# Fitting a nanobody to MraZ

The surface this nanobody covers on MraZ, a bacterial transcriptional regulator, is mostly helical, with a few loop residues and a little strand. It mixes leucines with small polar side chains and charged ones.

Target sequence: MAISFRGVNVVTLDVKGRLAVPAVHRQKLADHCDGQVVVTLNRETSLLLYPLPEWEEVARRILRLPESEYASSLRAVMVANATDCRLDGHGRVLLPALHRELTSITKTARVIGIGGRLEIWDEATWDEKLRRSLDVVREEPPPSVGEILIN

Starting nanobody: QVQLQESGGGLVQAGGSLRLSCAKSGRSFDINTMGWFRQAPGKEREFVAAIALPSGKTNYADSVKGRFTILRDKGMNTAYLQMNSLEPEDTAVYYCAASRWAILSESLYSFWGQGTQVTVSS

The predicted pose of the binder on its target:
């Protein structure tokens, strides 16, 4: 059964860089993947946290892409930087130092549920992303999207 | 597609102040860090300062701490380098740089300006 996340939560990190996964997601991760997750870099300036099964499918698809500069780059960013983790007894996951450095995640973060994975963002970076996204959706939607919006 | 344009360089006497500007343009909405580097004649280019645009977090080279301040405008399209208490050793071509990552380190800058000359006379 496909796992799905939604919601925006503010979370804290401890001094070692362990991120507290929002409580609303912990039981779902325990039931679905025994707390086994993968953290990697996003195409945007943020991190992705996948349940292990979902990560293995994404990685399989990325590794099967025809050779190109884009495919090679995507593998370097997302596959090579993937780190296997397990939620600890307190629902925390260690974010690698490089990942935190590249995204400026320090004491707090936003955890964003959008479909089959979580996204982890620095608060200021997420606020700017949201602000820009609100501007974009104010514009005339593409035809396929306009159908969804019931107009 | 990202373009960086420096301005504000020039000649200044030791002890003086100068403010450099760097405007980003083009498809630059996903630039998350802007920084300054410098290269004196015969030397390697060295890191000066960086600012993460959304958060305002900064980092400085030890040689400029307390004298230089990196700032950004409200629109996050321009980074500034305020240089106070200038010394002849600060003479260099100053380069603006940018990264799509929110880094504050000396590496991973993909976009570079043409440079602006700063000359500090004794």
């Amino acid at each position: 059964m496909a796992i799905s996340f939604r919601g925006v939560n503010v979370v804290t990190l401890d001094v070692k860089g362990r991120l507290a996964v929002p409580a609303v997601h912990r039981q779902k991760l325990a039931d679905h993947c025994d707390g086994q997750v993968v953290v990697t870099l996003n195409r945007e300036t943020s991190l992705l946290l996948y349940p292990l099964p979902e990560w293995e499918e994404v990685a399989r698809r990325i590794l099967r892409l025809p050779e190109s500069e884009y495919a090679s780059s995507l593998r370097a960013v997302m596959v090579a930087n993937a780190t296997d983790c397990r939620l600890d007894g307190h629902g925390r996951v260690l974010l690698p130092a490089l990942h935190r450095e590249l995204t400026s995640i320090t004491k707090t973060a936003r955890v964003i549920g959008i479909g089959g994975r979580l996204e982890i963002w620095d608060e200021a970076t997420w606020d700017e992303k949201l602000r820009r996204s609100l501007d974009v959706v104010r514009e005339e939607p593409p035809p396929s999207v306009g159908e969804i919006l019931i107009n | 597609q990202v373009q960086l344009q420096e301005s504000g360089g020039g000649l200044v006497q030791a002890g003086g102040s100068l403010r450099l500007s760097c405007a980003k343009s083009g498809r630059s909405f996903d630039i998350n860090t802007m920084g300054w580097f410098r290269q004196a004649p015969g030397k390697e280019r060295e890191f000066v300062a960086a600012i993460a645009l959304p958060s305002g977090k900064t980092n400085y080279a030890d040689s400029v701490k307390g004298r230089f301040t990196i700032l950004r405008d409200k629109g996050m399209n321009t980074a500034y380098l305020q240089m106070n208490s200038l010394e002849p050793e600060d003479t260099a071509v100053y380069y603006c740089a940018a990264s799509r990552w929110a880094i504050l380190s000396e590496s991973l800058y993909s976009f570079w300006g043409q440079g602006t000359q700063v000359t500090v006379s004794s």

Nothing here is measured at the bench: the structures and the effects on binding are all computed.

Each mutant makes replacements in the template, the best nanobody so far. Numbering runs sequentially along each chain rather than by an antibody scheme, and CDR1, CDR2 and CDR3 are the nanobody's binding loops.

## 1. K57->E, A102->V, S105->N

Binder K57 hydrogen-bonds to the backbone of target S104 and forms a salt bridge with D122. Binder A102 bonds backbone to backbone with target L102 and rests against T103 and S104, while binder S105 grazes target E101. True or false: these replacements cost predicted binding?

True, the predicted loss is large, and no reliable pose emerges. Glutamate may repel target D122, and valine may crowd the backbone bond.

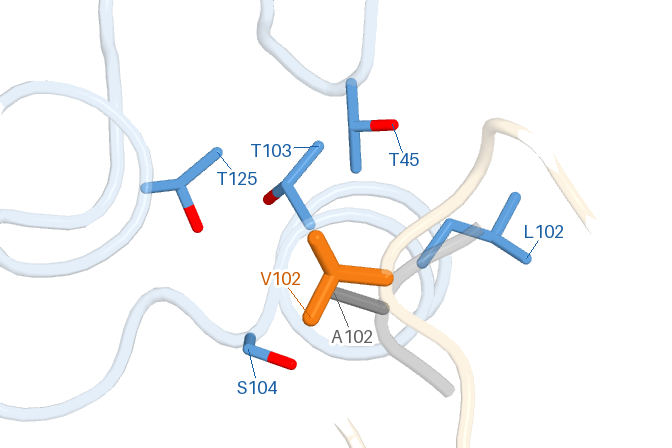
A102->V near target L102, T103 and S104, with the old side chain gray, the new one orange and target residues blue. Here and below, any dashes link polar atoms that lie close in one sampled model; the text counts only contacts that most of the models share.

## 2. A52->N, S105->N, E106->K

In CDR2, A52 brushes target S104. In CDR3, S105 grazes target E101, and E106 has no lasting partner. Does this mutant leave predicted affinity unchanged?

No, predicted affinity actually increases, and the mutant becomes the template. Both asparagines keep the same faint contacts, binder K106 stays unengaged, and binder I103 loosens against target L102. These contacts do not explain the gain.

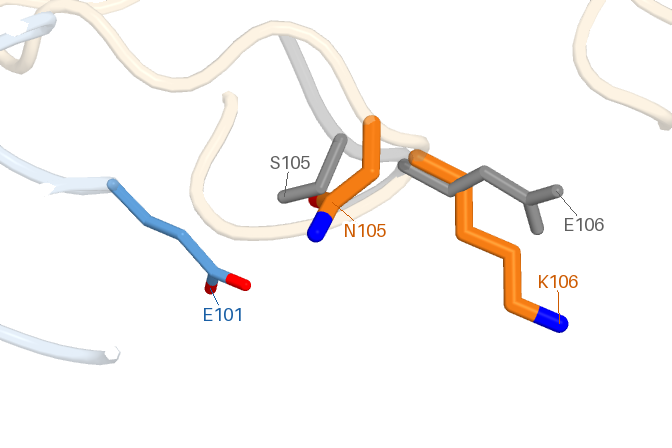
S105->N and E106->K, shown with target E101.

## 3. N32->D, S55->T, A102->G

N32 in CDR1 hydrogen-bonds to and leans on target T45. S55 in CDR2 skims target S104, D122 and A124, and binder A102 holds the target backbone. Does this mutant bring stronger modelled binding than the template?

No, modelled binding weakens sharply, leaving the pose uncertain. Glycine removes alanine's methyl group and may make CDR3 too flexible.

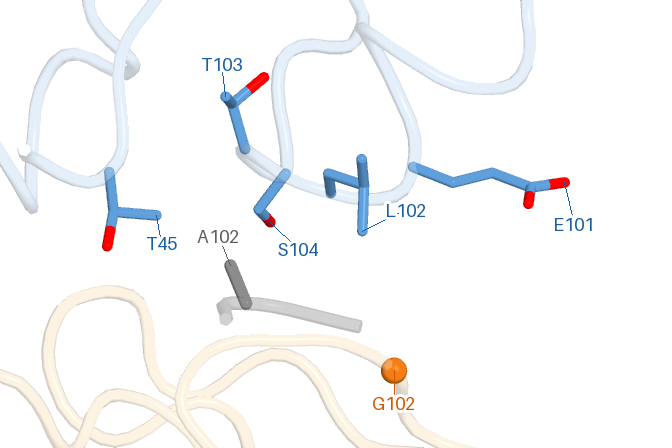
A102->G, overlaid on the template's pose, near target L102, T103 and S104.

## 4. N32->Q, W101->Y, A102->H

W101 in CDR3 lies against target L41, T45 and L102, while binder N32 and A102 bond to the latter two. Does this mutant enhance predicted binding?

No, it greatly reduces predicted binding. With no dependable pose, the reason is a guess: tyrosine covers less surface than tryptophan, and histidine needs more room than alanine.

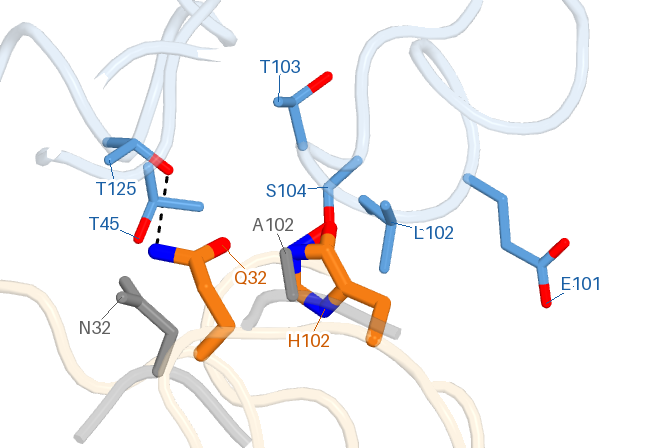
A102->H and N32->Q with target T45, L102, T103 and S104.

## 5. F29->I, N32->R, R100->I

F29 in CDR1 rests on target R132. Binder N32 and the backbone of R100, in CDR3, both bond to target T45. Is affinity expected to increase?

No, a large decrease is expected, with no clear placement. Isoleucine lacks the flat ring that suits arginine, and R32 may be too long for asparagine's bond.

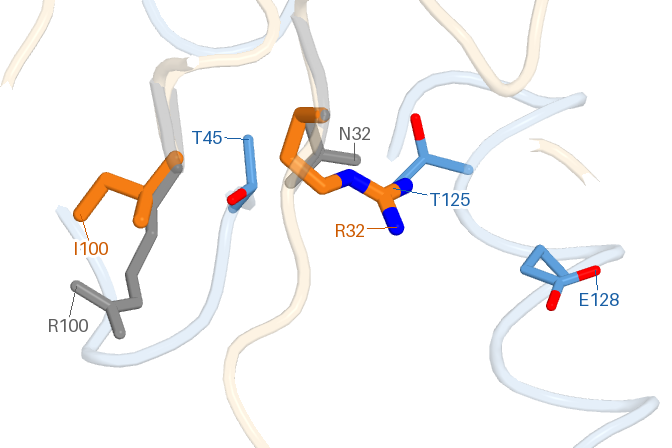
N32->R and R100->I, overlaid on the template's pose, with target T45, T125 and E128.

## 6. N52->G, S55->N, R100->A

Binder N52 and S55 lightly touch the area around target S104, and binder R100 bonds to target T45. True or false: modelled binding suffers?

True, much of the modelled binding is lost, and the pose is unresolved. Alanine could still make R100's backbone bond, so the old contacts offer little explanation.

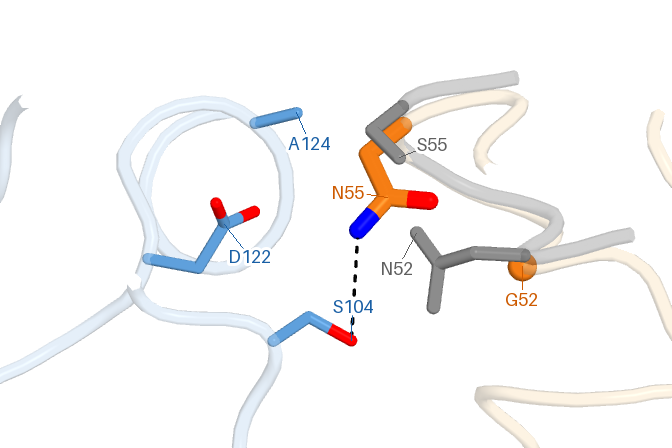
S55->N and N52->G with target S104, D122 and A124.

## 7. W101->F, I103->T, Y109->A

Within CDR3, W101 covers the target's leucines, I103 grazes target E101 and L102, and Y109 has no regular partner. Does predicted affinity stay intact?

No, predicted affinity drops steeply, without a trustworthy pose. The smaller ring at binder position 101 may cover the leucines poorly, though its effect is not isolated.

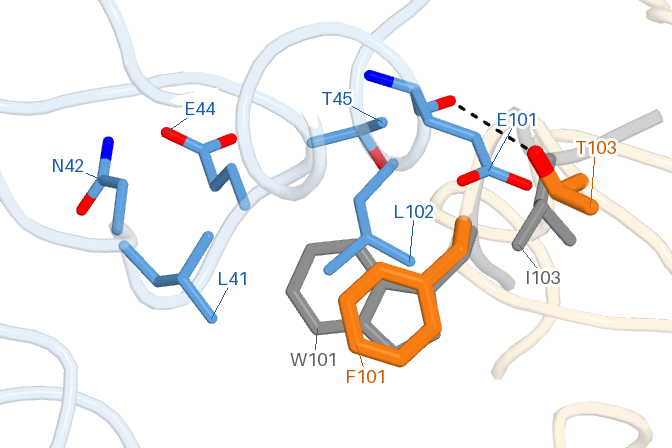
W101->F and I103->T with target L41, T45, E101 and L102.

## 8. A102->S, I103->V, L108->F

Binder A102 bonds to target L102, which CDR3 neighbours I103 and L108 only brush. Do these replacements strengthen computed binding?

No, computed binding is far weaker and the placement unclear. Even serine's small hydroxyl may be unwelcome where alanine fits, or phenylalanine may disturb the loop.

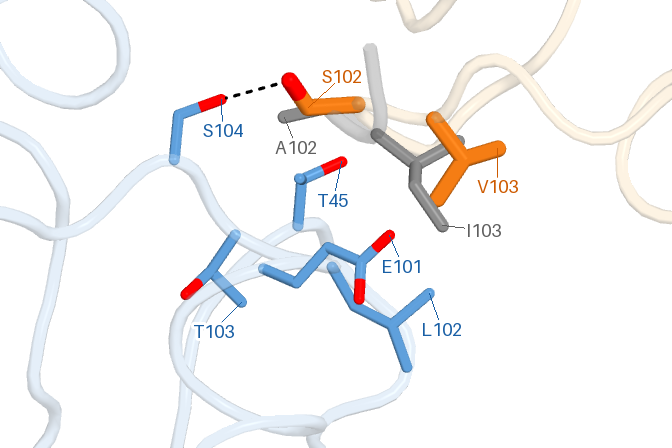
A102->S and I103->V beside target E101, L102, T103 and S104.

## 9. F29->Y, K57->R, L108->V

Binder F29 lies on target R132, and binder L108 skims target L102. The template's K57 hydrogen-bonds to target S104 and T106 and pairs with D122. Does this mutant enhance predicted binding?

No, it reduces predicted binding. Binder Y29 still meets target R132, while V108 makes no lasting contact. Binder R57 keeps a bond to target S104 but loses that residue's backbone, T106 and the salt bridge. Arginine's broader tip may fit this polar cluster less well.

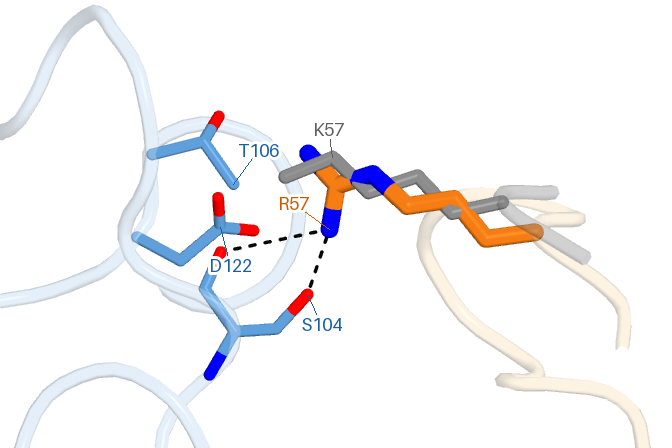
K57->R with target S104, T106 and D122.

## 10. K57->R, W101->M, A102->P

Binder K57 engages the polar cluster, W101 covers the leucines, and A102 bonds to target L102. Is higher affinity expected?

No, a steep decrease is expected, and no pose is convincing. Proline has no backbone NH to donate and restricts loop shape, which could disrupt the backbone pairing.

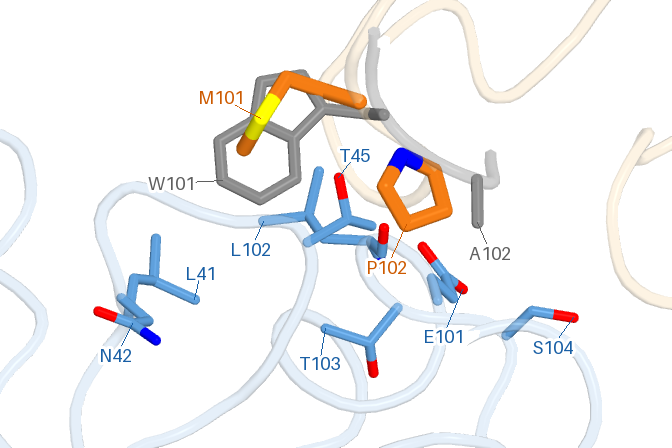
W101->M and A102->P, overlaid on the template's pose, with target L41, T45 and L102.

## 11. N52->Q, A102->L, N105->V

Binder N52 and N105 graze target S104 and E101 respectively, while A102 nestles against target T103 and S104. True or false: predicted binding falls?

True, predicted binding falls a long way, with the pose in doubt. Leucine is plausibly too bulky for alanine's place.

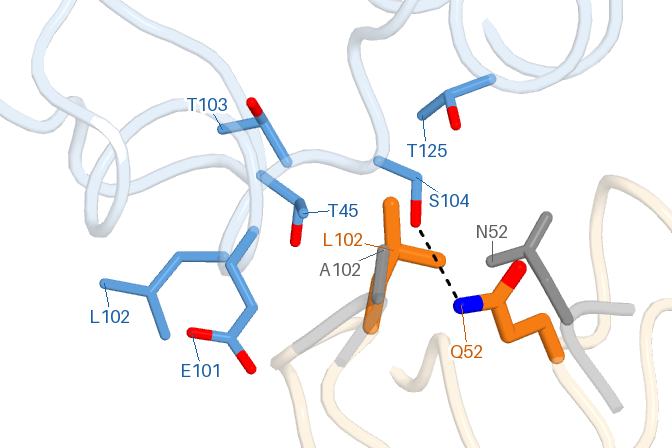
A102->L and N52->Q near target L102, T103 and S104.

## 12. F29->A, N52->E, R100->E

Binder F29, N52 and R100 meet target R132, S104 and T45 respectively, N52 only faintly. Is modelled affinity left intact?

No, modelled affinity drops heavily, and the nanobody is not reliably placed. Losing the ring may matter, as may adding negative charge near the target's acidic residues.

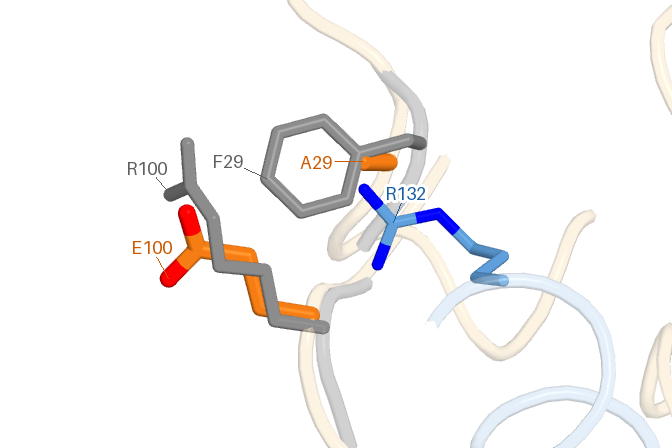
R100->E and F29->A, overlaid on the template's pose, with target R132.

## 13. K57->R, W101->F, I103->R

Binder K57 pairs with target D122, W101 lies on the leucines, and I103 skims target E101 and L102. Does stronger predicted binding result?

No, predicted binding weakens greatly, and no firm pose appears. Any attraction between binder R103 and target E101 seems insufficient to offset the disruption.

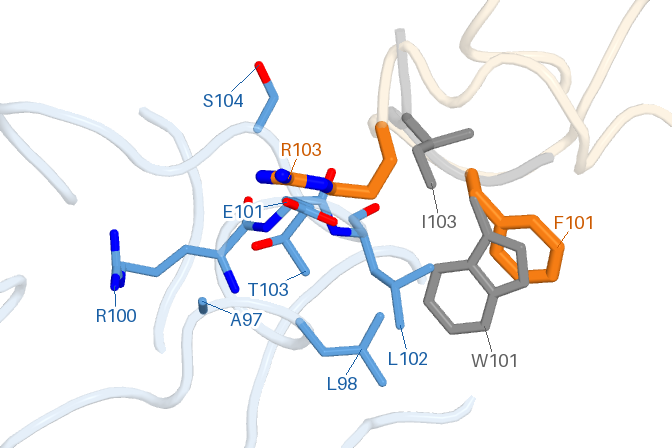
W101->F and I103->R, overlaid on the template's pose, near target L98, E101 and L102.

## 14. F29->R, N105->L, L108->G

Binder F29 rests on target R132, while N105 and L108 brush target E101 and L102. Does this mutant enhance computed binding?

No, computed binding is much reduced and the pose unsettled. Arginine in place of the ring may repel target R132.

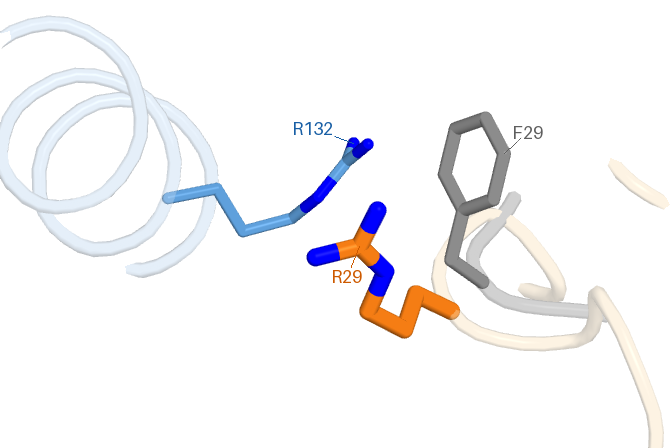
F29->R with target R132.

## 15. F29->Y, I103->T, L108->V

Binder F29 lies against target R132. Binder I103 only grazes target E101 and L102, and L108 skims the latter. Is an increase in affinity expected?

Yes, a large increase is expected, and this mutant becomes the template. Binder T103 hydrogen-bonds to target E101 and sits snugly against both E101 and L102. Binder Y29 keeps target R132, and V108 has no steady partner. Elsewhere, binder N32 stops leaning on target T45, and K57 loses its bonds to target T106 and the S104 backbone.

Threonine plausibly helps by offering a hydroxyl to the glutamate and a methyl to the leucine. Its effect is not isolated, however, and it does not rescue mutant 7.

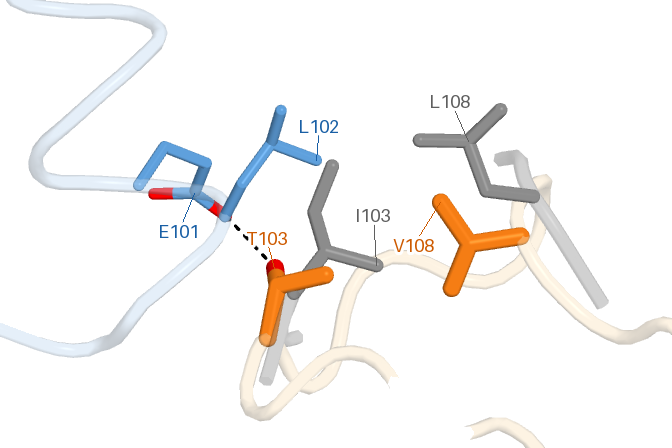
I103->T and L108->V with target E101 and L102.

## 16. Y29->K, R100->K, N105->I

Binder Y29 rests on target R132, R100 bonds to target T45, and N105 grazes target E101. True or false: this mutant gives up predicted binding?

True, the predicted loss is severe, with no credible pose. Binder K29 trades a ring for a positive charge, probably a poor match for target R132.

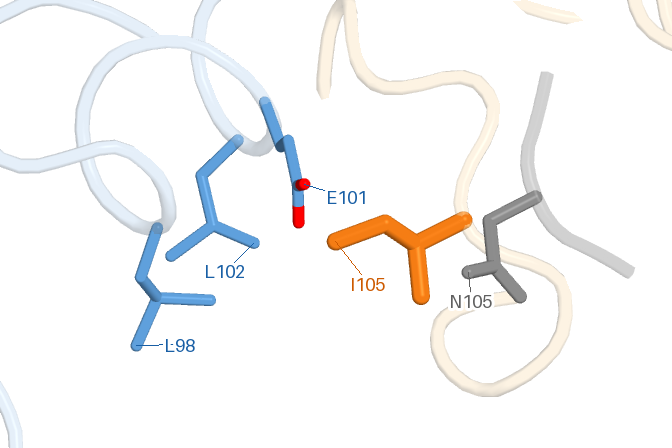
N105->I with target L98, E101 and L102.

## 17. Y29->P, N32->D, P54->N

Binder Y29 and N32 contact target R132 and T45. P54 in CDR2 sits against a target helix at A124, T125 and E128. Does predicted affinity survive intact?

No, predicted affinity plunges, and the placement is uncertain. Adding one proline and removing another may reshape both loops.

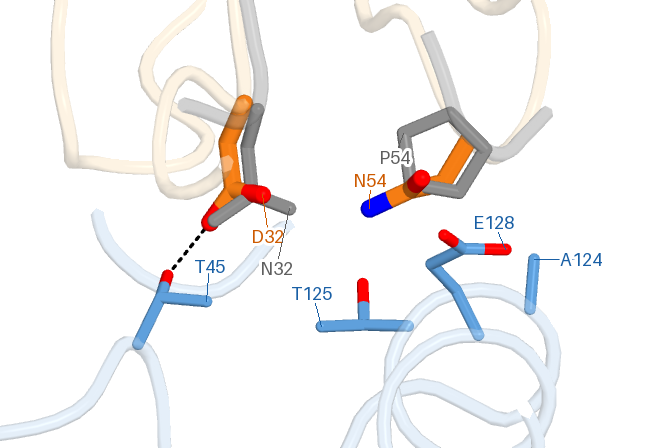
P54->N and N32->D with target T45, A124, T125 and E128.

## 18. N32->R, W101->L, A102->Y

Binder N32 bonds to target T45, while W101 and A102 both engage target L102. Is modelled binding stronger than the template's?

No, modelled binding is far weaker, with no secure pose. Tyrosine probably overfills alanine's space, while leucine offers less surface than tryptophan.

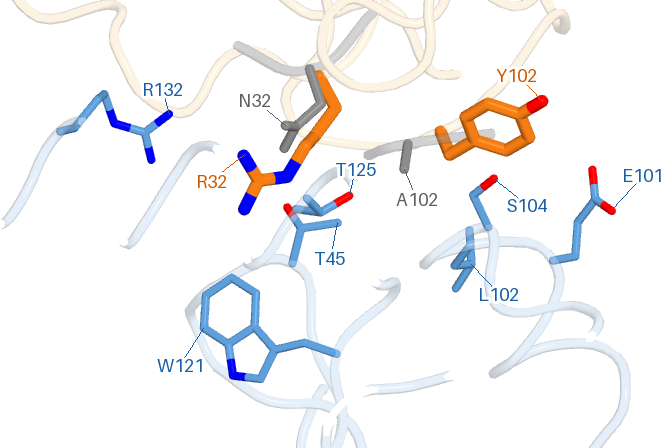
A102->Y and N32->R, overlaid on the template's pose, with target T45, L102, S104 and W121.

## What MraZ wants from a binder

The best design is mutant 15, carrying A52->N, S105->N and E106->K from mutant 2, plus F29->Y, I103->T and L108->V. It is predicted to bind far better than the start, with moderate confidence in its interface.

Final nanobody: QVQLQESGGGLVQAGGSLRLSCAKSGRSYDINTMGWFRQAPGKEREFVAAINLPSGKTNYADSVKGRFTILRDKGMNTAYLQMNSLEPEDTAVYYCAASRWATLNKSVYSFWGQGTQVTVSS

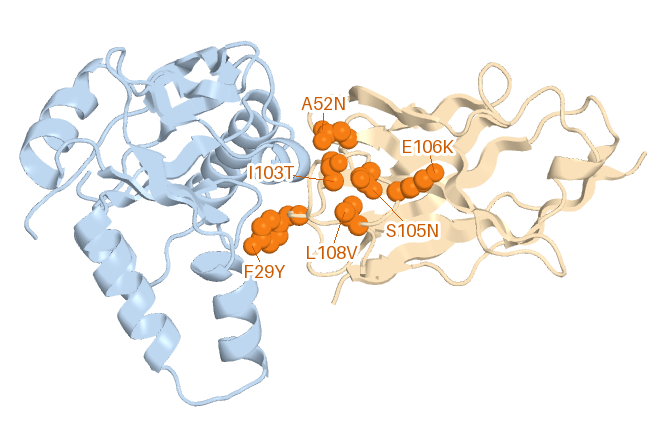
The final complex, with MraZ pale blue, the nanobody pale orange and side chains that differ from the start as orange spheres.

The predictions favor a CDR3 gathered around target L102: a broad tryptophan at binder position 101, a compact alanine at 102 where the backbones pair, and a threonine at 103 bonding to target E101. They also favor an aromatic ring at binder position 29 against target R132, with N32 and the R100 backbone bonding to target T45. Binder P54 and framework M76 rest on the helix bearing target E128.

The predictions discourage resizing binder A102, shrinking W101, losing the ring at 29, or replacing N32, K57 or R100. Every mutant that does so fares worse, but each carries other replacements too, so these remain inferences about individual positions.